# Swaps in an antibody Fv designed against rice respiratory burst oxidase homolog protein B

The binder covered a surface of strands, loops and the edge of a helix on the FAD-binding FR-type domain of respiratory burst oxidase homolog protein B from Oryza sativa subsp. japonica. This surface mixed aromatic side chains with acidic and basic ones.

Target sequence: RLFRSHDAVGIQKVAVYPGNVLALYMSKPPGFRYRSGQYIFIKCTAVSPYEWHPFSITSAPGDDYLSVHIRTRGDWTSRLRTVFSEACRPPTEGESGLLRADLSKGITDEKARFPKLLVDGPYGAPAQD

Starting Fv: VH: QVQLVQSGAEVKKPGASVKVSCKASGYTFTDYNINWMRQAPGQGLEWMGWIAPESGIAKYADKFQGRVTFTLDTSISTAYMELSRLRSDDTAVYYCARFESDPDTFKAYWGQGTLVTVSS VL: DVVMTQSPLSLPVTLGQPASISCRSSQSLVDIDGIQLLHWYLQKPGQSPQLLIYKASERASGVPDRFSGSGSGTDFTLKISRVEAEDVGVYYCMQMTGLPYTFGQGTKLEIK

This is the structural model for those sequences.
Amino acid sequence: RLFRSHDAVGIQKVAVYPGNVLALYMSKPPGFRYRSGQYIFIKCTAVSPYEWHPFSITSAPGDDYLSVHIRTRGDWTSRLRTVFSEACRPPTEGESGLLRADLSKGITDEKARFPKLLVDGPYGAPAQD
Amino acid sequence: QVQLVQSGAEVKKPGASVKVSCKASGYTFTDYNINWMRQAPGQGLEWMGWIAPESGIAKYADKFQGRVTFTLDTSISTAYMELSRLRSDDTAVYYCARFESDPDTFKAYWGQGTLVTVSS
Amino acid sequence: DVVMTQSPLSLPVTLGQPASISCRSSQSLVDIDGIQLLHWYLQKPGQSPQLLIYKASERASGVPDRFSGSGSGTDFTLKISRVEAEDVGVYYCMQMTGLPYTFGQGTKLEIK
């Protein structure tokens, strides 16, 4: 079943790793179901109000969350990493240079400073037919 | 300067397939989605979908799902649209387009269009 | 789908006179950040569409200041303060707030 969000999805956790990988952990939208190997399209309005880009879902179908791991490869993903890196300021001291934020603890005012994400999917279901 | 150059006009019979090419230049091809639109003679514009060049993953408008396929050859910065089981009402000018993703501005780069005529 | 309705569909205008084109959407075009993703194009005879106005009111680069856009929510207007011969063609509004992207039917502007 295809899902297209009208509101920003909940962000639970963000991690910016060395090697240009951005990890995003989101709340599953209501009724959202997927299978291993499927993709979602993500729009981040702080980067572009127009563009949707596909990313493989990295969480397991039974997990309580929805995650993607995004390698920075071009203009859109570079800007995405930048806006999320800035939202993770200040860096946690003592953490090997990693930028991260854990929003699952109910700190809603901090969630308001993070870029908004919209989700469309799932797609790419090799066993769906 | 961003430029999209499309293949030439095609004449096809009903039931055939057509493949239109769109060669991009002036930017890093994998950075932006390629959108496809069409315009029947004397009619308005209709969005058909897009393809994300990095992944090769496409999104199709529901109307065209099952008949249209978007593909790429990234080595020559070229996108393709193939429409199968052609009908006379598929006669149209087909456009590829790239849109700017900057949140503060918007730019649109359209190919010159490819006329596809479907006649018995 | 978001339905875009333009009026008038045919617009004969005397050179040097103003012109006004209306575009109404079936749903609000204000996105999650309060931005209206409504664009206006001109398609001159035999050419690809060319962008005139983006985000309801912003002129694209190189577009003369006699073109202006206004409106909000579901009602949008393109105005030409003084029509020139080069303005002949079909004007389209396009929304990019929702998928599929959709266009108005077009307004054909002609010189009387």

Nothing was measured in the laboratory, and all structures and binding outcomes were computed. Binder residues are marked HC (heavy chain) or LC (light chain) and numbered sequentially along each chain, not by an antibody scheme. Each trial altered the parent sequence, meaning the best design up to that point.

## 1. HC D31N

The swap HC D31N, in CDR-H1, left predicted binding about the same and was not kept. The aspartate had rested against target G74 and D75, close to the latter's negative charge. Asparagine replaced that repulsion with a hydrogen bond to D75, but HC E54 lost its salt bridge to target R73, which may have cancelled the benefit.

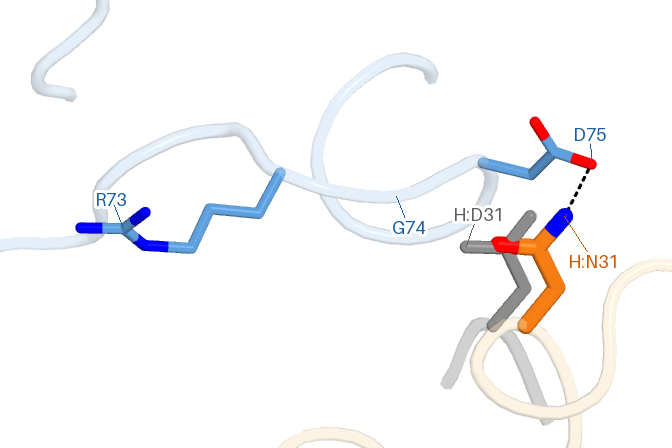
HC D31N beside target R73, G74 and D75, with the old side chain gray, the new one orange and target residues blue. Here and below, any dashes link polar atoms that lie close in one sampled model; the text follows the consensus of the predictions, so the two can differ.

## 2. LC L37M

With LC L37M, in CDR-L1, the Fv was expected to be a weaker binder, and the parent sequence stood. Methionine lay against target P49 and Y50, as leucine had. The cost may have arisen in the heavy chain, which gained contacts with target Y50 and D75 but lost others with F41, P54 and the W52 backbone.

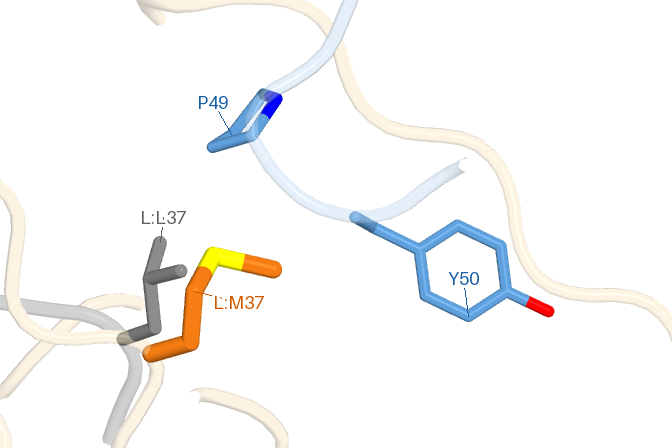
LC L37M beside target P49 and Y50.

## 3. HC N33H

HC N33H, in CDR-H1, was expected to give a stronger binder and entered the parent sequence. Histidine preserved the asparagine's hydrogen bond to the backbone of target W52 and also packed against target H53. The ring's added surface plausibly explained the gain, which came despite loss of the salt bridge between HC E54 and target R73.

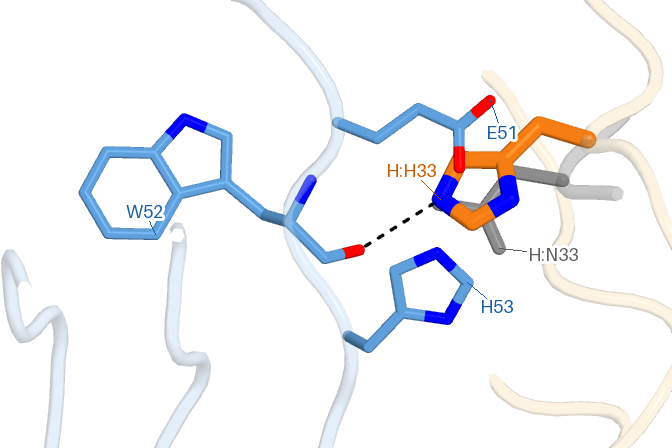
HC N33H with target E51, W52 and H53.

## 4. LC T97L

LC T97L, in CDR-L3, made no appreciable difference to expected binding and was set aside. Threonine and leucine alike only grazed target K43, so the larger, more hydrophobic side chain apparently found little to bury itself against.

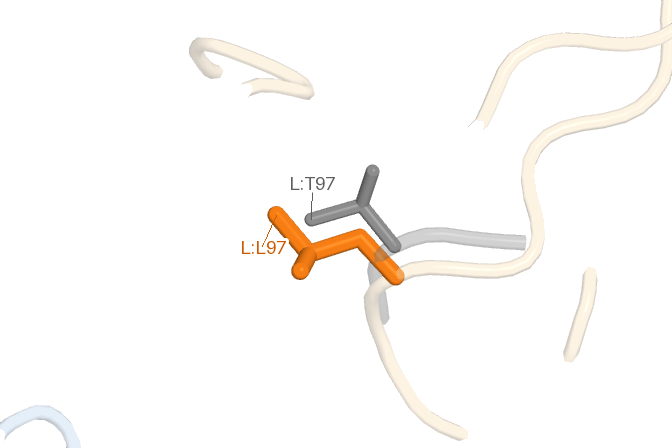
LC T97L, with no target residue near enough to be drawn.

## 5. HC P103T

The CDR-H3 swap HC P103T was predicted to yield a weaker binder and was dropped. Proline had nestled against target A46 and V47, whereas threonine merely brushed target T45. HC F106 also came away from target Y50. The rigid proline ring may have both supplied a nonpolar contact and held the loop in shape.

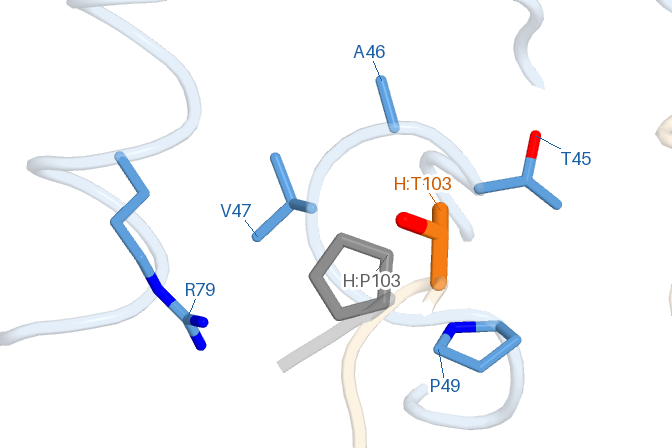
HC P103T near target T45, A46, V47, P49 and R79.

## 6. HC S101G/LC T97L

The Fv carrying HC S101G/LC T97L was expected to be a stronger binder, and both swaps were carried forward. In CDR-H3, serine had touched target E51 and hydrogen-bonded to target R79; glycine instead bonded through its backbone to target S48. LC K55 gained contact with target Y50, while LC L97 stayed at the margin near target K43.

Because LC T97L alone had been neutral in the same parent sequence, the glycine probably drove the gain, perhaps by letting the loop settle differently. A joint effect could not be excluded.

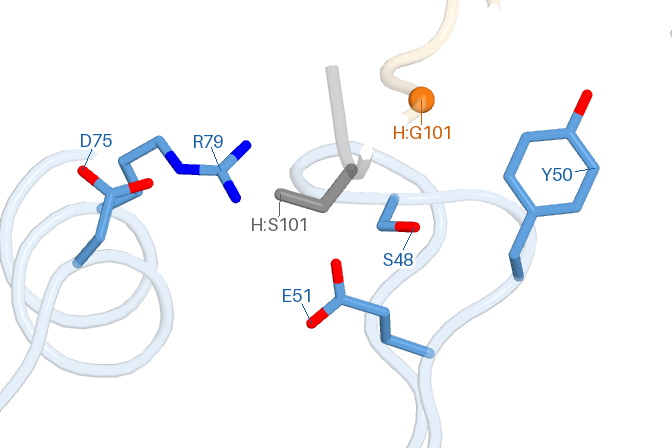
HC S101G with target S48, Y50, E51, D75 and R79.

## 7. LC I32S/Y101V

After LC I32S/Y101V, a far weaker binder was expected, and neither swap was retained. In CDR-L1, isoleucine had spanned target D7, A8, T45 and K116, but the small, polar serine reached only K116. In CDR-L3, tyrosine had lightly touched target Y50, and valine made no lasting contact. Loss of the isoleucine's packing was a plausible cause, although the swaps were not tested separately.

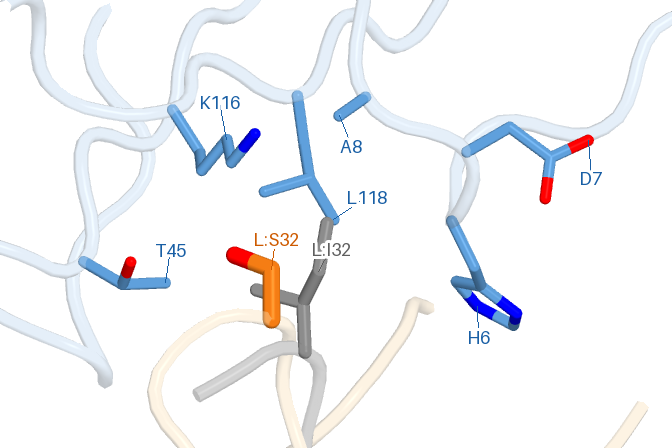
LC I32S among target H6, D7, A8, T45, K116 and L118.

## 8. LC L37V

LC L37V was expected to bind about as well as the parent sequence, which stayed unchanged. The shorter valine held on to target Y50 but no longer reached target P49. Nearby LC I35 took up contact with P49, possibly compensating. LC H39 lost its hydrogen bond to target Y50 without an evident net penalty.

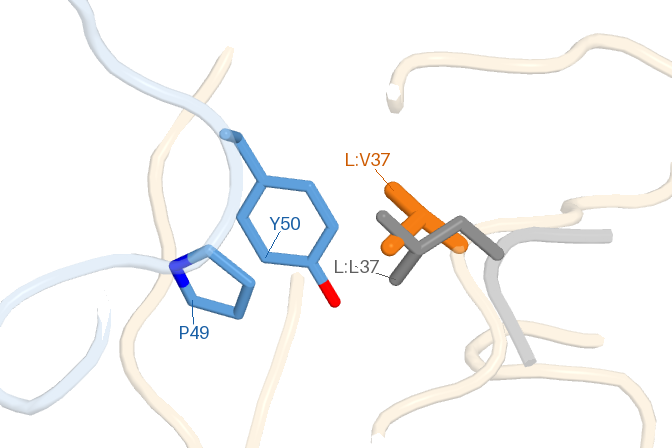
LC L37V next to target P49 and Y50.

## 9. HC D102S

HC D102S, in CDR-H3, gave what was expected to be a slightly stronger binder, and it became the parent sequence. Aspartate had only skimmed target V47, S48, P49 and R79. Serine did likewise and also approached target Y50. These contacts did not explain the small gain, though shedding a charge that formed no salt bridge may have helped.

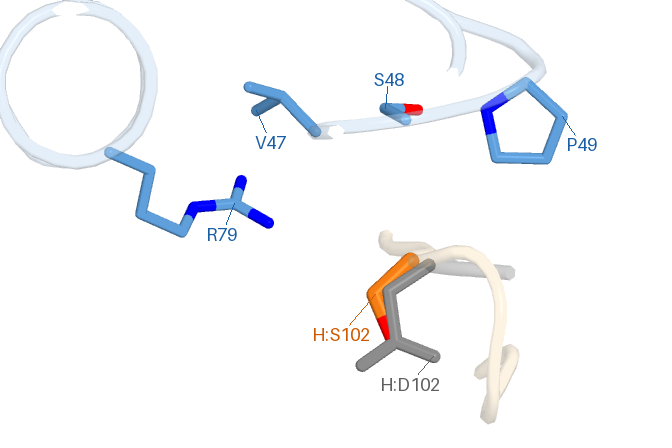
HC D102S near target V47, S48, P49 and R79.

## 10. LC D33W

With LC D33W, in CDR-L1, the design was expected to be a far weaker binder and was discarded. Aspartate had formed a hydrogen bond with target T45 and a salt bridge with target K116. The tryptophan variant could not be placed reliably, so its contacts were unknown. A bulky, neutral ring cannot replace that charge pairing and may also have crowded the site.

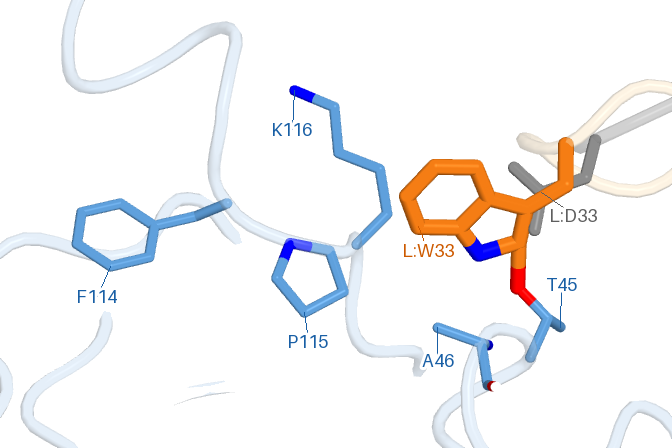
LC D33W with target T45, A46, F114, P115 and K116.

## 11. HC S102W

HC S102W left expected binding essentially level and was not adopted. Where serine had made only glancing contact, tryptophan lay against target V47, D75, W76 and R79. However, HC W50 and I57 drew away from target F41, and HC P103 from target A46. The new packing may have been offset by these losses.

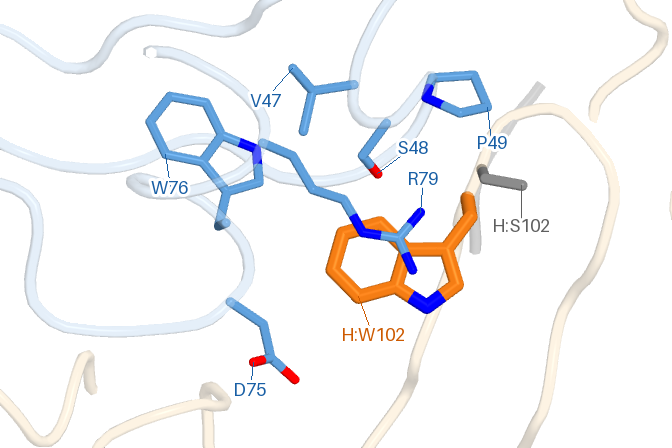
HC S102W among target V47, S48, P49, D75, W76 and R79.

## 12. HC F106Y/LC H39F

The pair HC F106Y/LC H39F was expected to make neither a stronger nor a weaker binder, so the parent sequence remained. Both positions, in CDR-H3 and CDR-L1 respectively, still pressed an aromatic ring against target Y50. Phenylalanine could not reproduce the histidine's hydrogen bond to Y50, which suggested that the bond was dispensable, although opposing effects of the swaps could have cancelled.

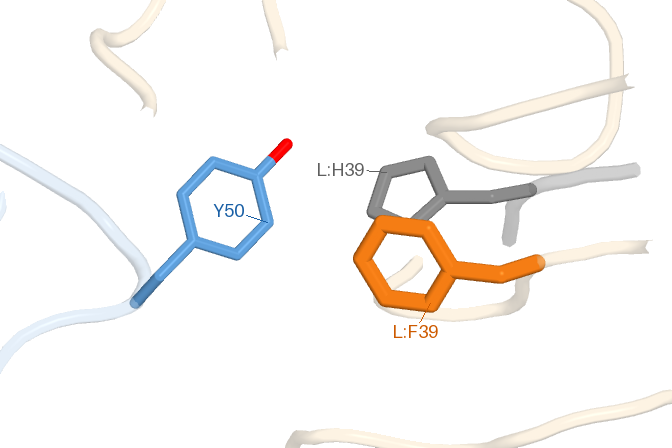
LC H39F beside target Y50.

## 13. HC S102T

For HC S102T, predicted binding was much the same, and serine was retained. Threonine made the same faint contacts with target V47 through Y50 and with R79. The similar results for serine, threonine and tryptophan suggested that size mattered little here, and fitted the idea that aspartate's charge had been a mild liability.

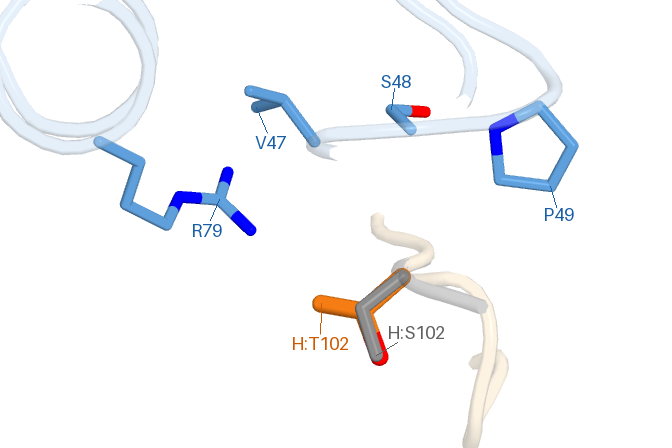
HC S102T near target V47, S48, P49 and R79.

## 14. HC D31S/LC D31H

Combining swaps in CDR-H1 and CDR-L1, HC D31S/LC D31H was expected to be a far weaker binder and was rejected. Both aspartates had scarcely met the target. HC S31 now sat against target D75, and LC H31 against target K43, P49 and L118, while HC E54 lost its salt bridge to target R73.

That bridge had also disappeared in trials with no net penalty, so the contacts did not explain the large decline. Removing negative charge near target K43 may have contributed, but neither swap was tested alone.

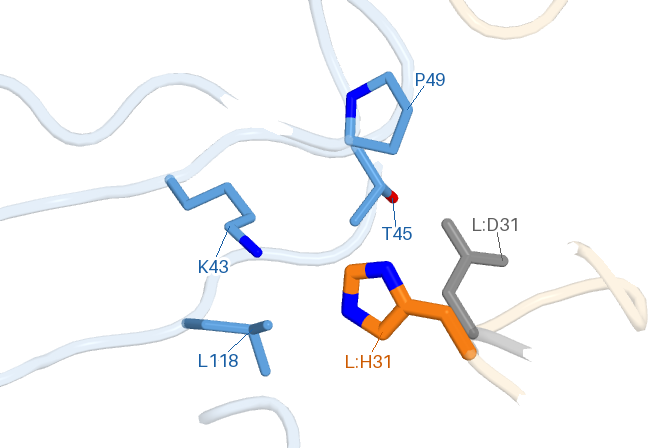
LC D31H with target K43, T45, P49 and L118.

## 15. LC K55W

LC K55W, in CDR-L2, was predicted to be a comparable binder and was not carried forward. Lysine had leaned on target Y50, and tryptophan covered target P49 as well. Meanwhile HC G101 lost its backbone bond to target S48 and LC H39 its packing against Y50, which may have balanced the broader contact.

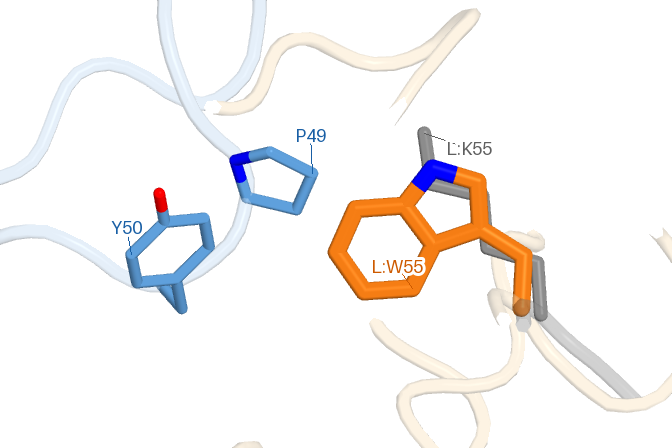
LC K55W beside target P49 and Y50.

## The final design and what the target favored

The best design carried HC N33H/S101G/D102S and LC T97L. It was expected to be a far stronger binder than the starting Fv, although its interface was modelled with only moderate confidence.

Final Fv: VH: QVQLVQSGAEVKKPGASVKVSCKASGYTFTDYHINWMRQAPGQGLEWMGWIAPESGIAKYADKFQGRVTFTLDTSISTAYMELSRLRSDDTAVYYCARFEGSPDTFKAYWGQGTLVTVSS VL: DVVMTQSPLSLPVTLGQPASISCRSSQSLVDIDGIQLLHWYLQKPGQSPQLLIYKASERASGVPDRFSGSGSGTDFTLKISRVEAEDVGVYYCMQMLGLPYTFGQGTKLEIK

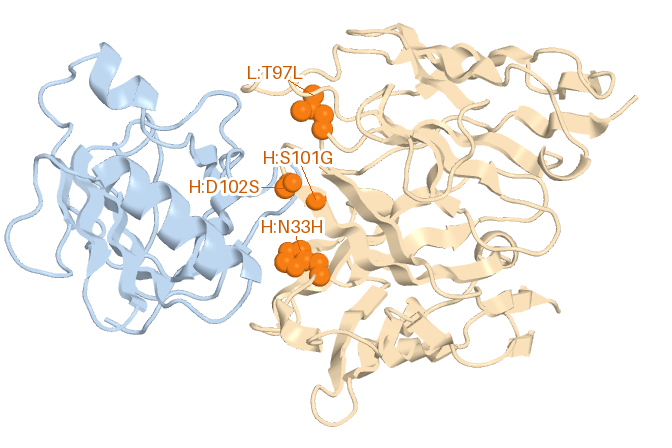
The final complex, with the target pale blue, the binder pale orange and side chains that differ from the start as orange spheres.

The predictions favored surrounding target Y50 with aromatic and aliphatic groups, supplied by HC F106 and LC L37, H39, K55 and M96, while LC Y101 bonded to its backbone. Alongside, the hydrophobic HC W50 and I57 covered target Y39, F41, W52 and P54. Salt bridges joined HC E54 to target R73 and HC K59 to target D120, though these CDR-H2 residues were never swapped.

At HC 33, the predictions preferred histidine, which combined a hydrogen bond with ring packing. In CDR-H3 they favored glycine at HC 101, proline at HC 103 and, slightly, an uncharged residue at HC 102. Facing target T45 and K116, they favored a small acidic side chain at LC 33 and probably a branched hydrophobic one at LC 32.

The swaps to avoid were LC D33W, HC P103T and LC L37M (valine was tolerated there), along with the pairs LC I32S/Y101V and HC D31S/LC D31H. Extra bulk alone brought no predicted benefit: tryptophan at HC 102 or LC 55 widened local contact while other parts of the interface loosened.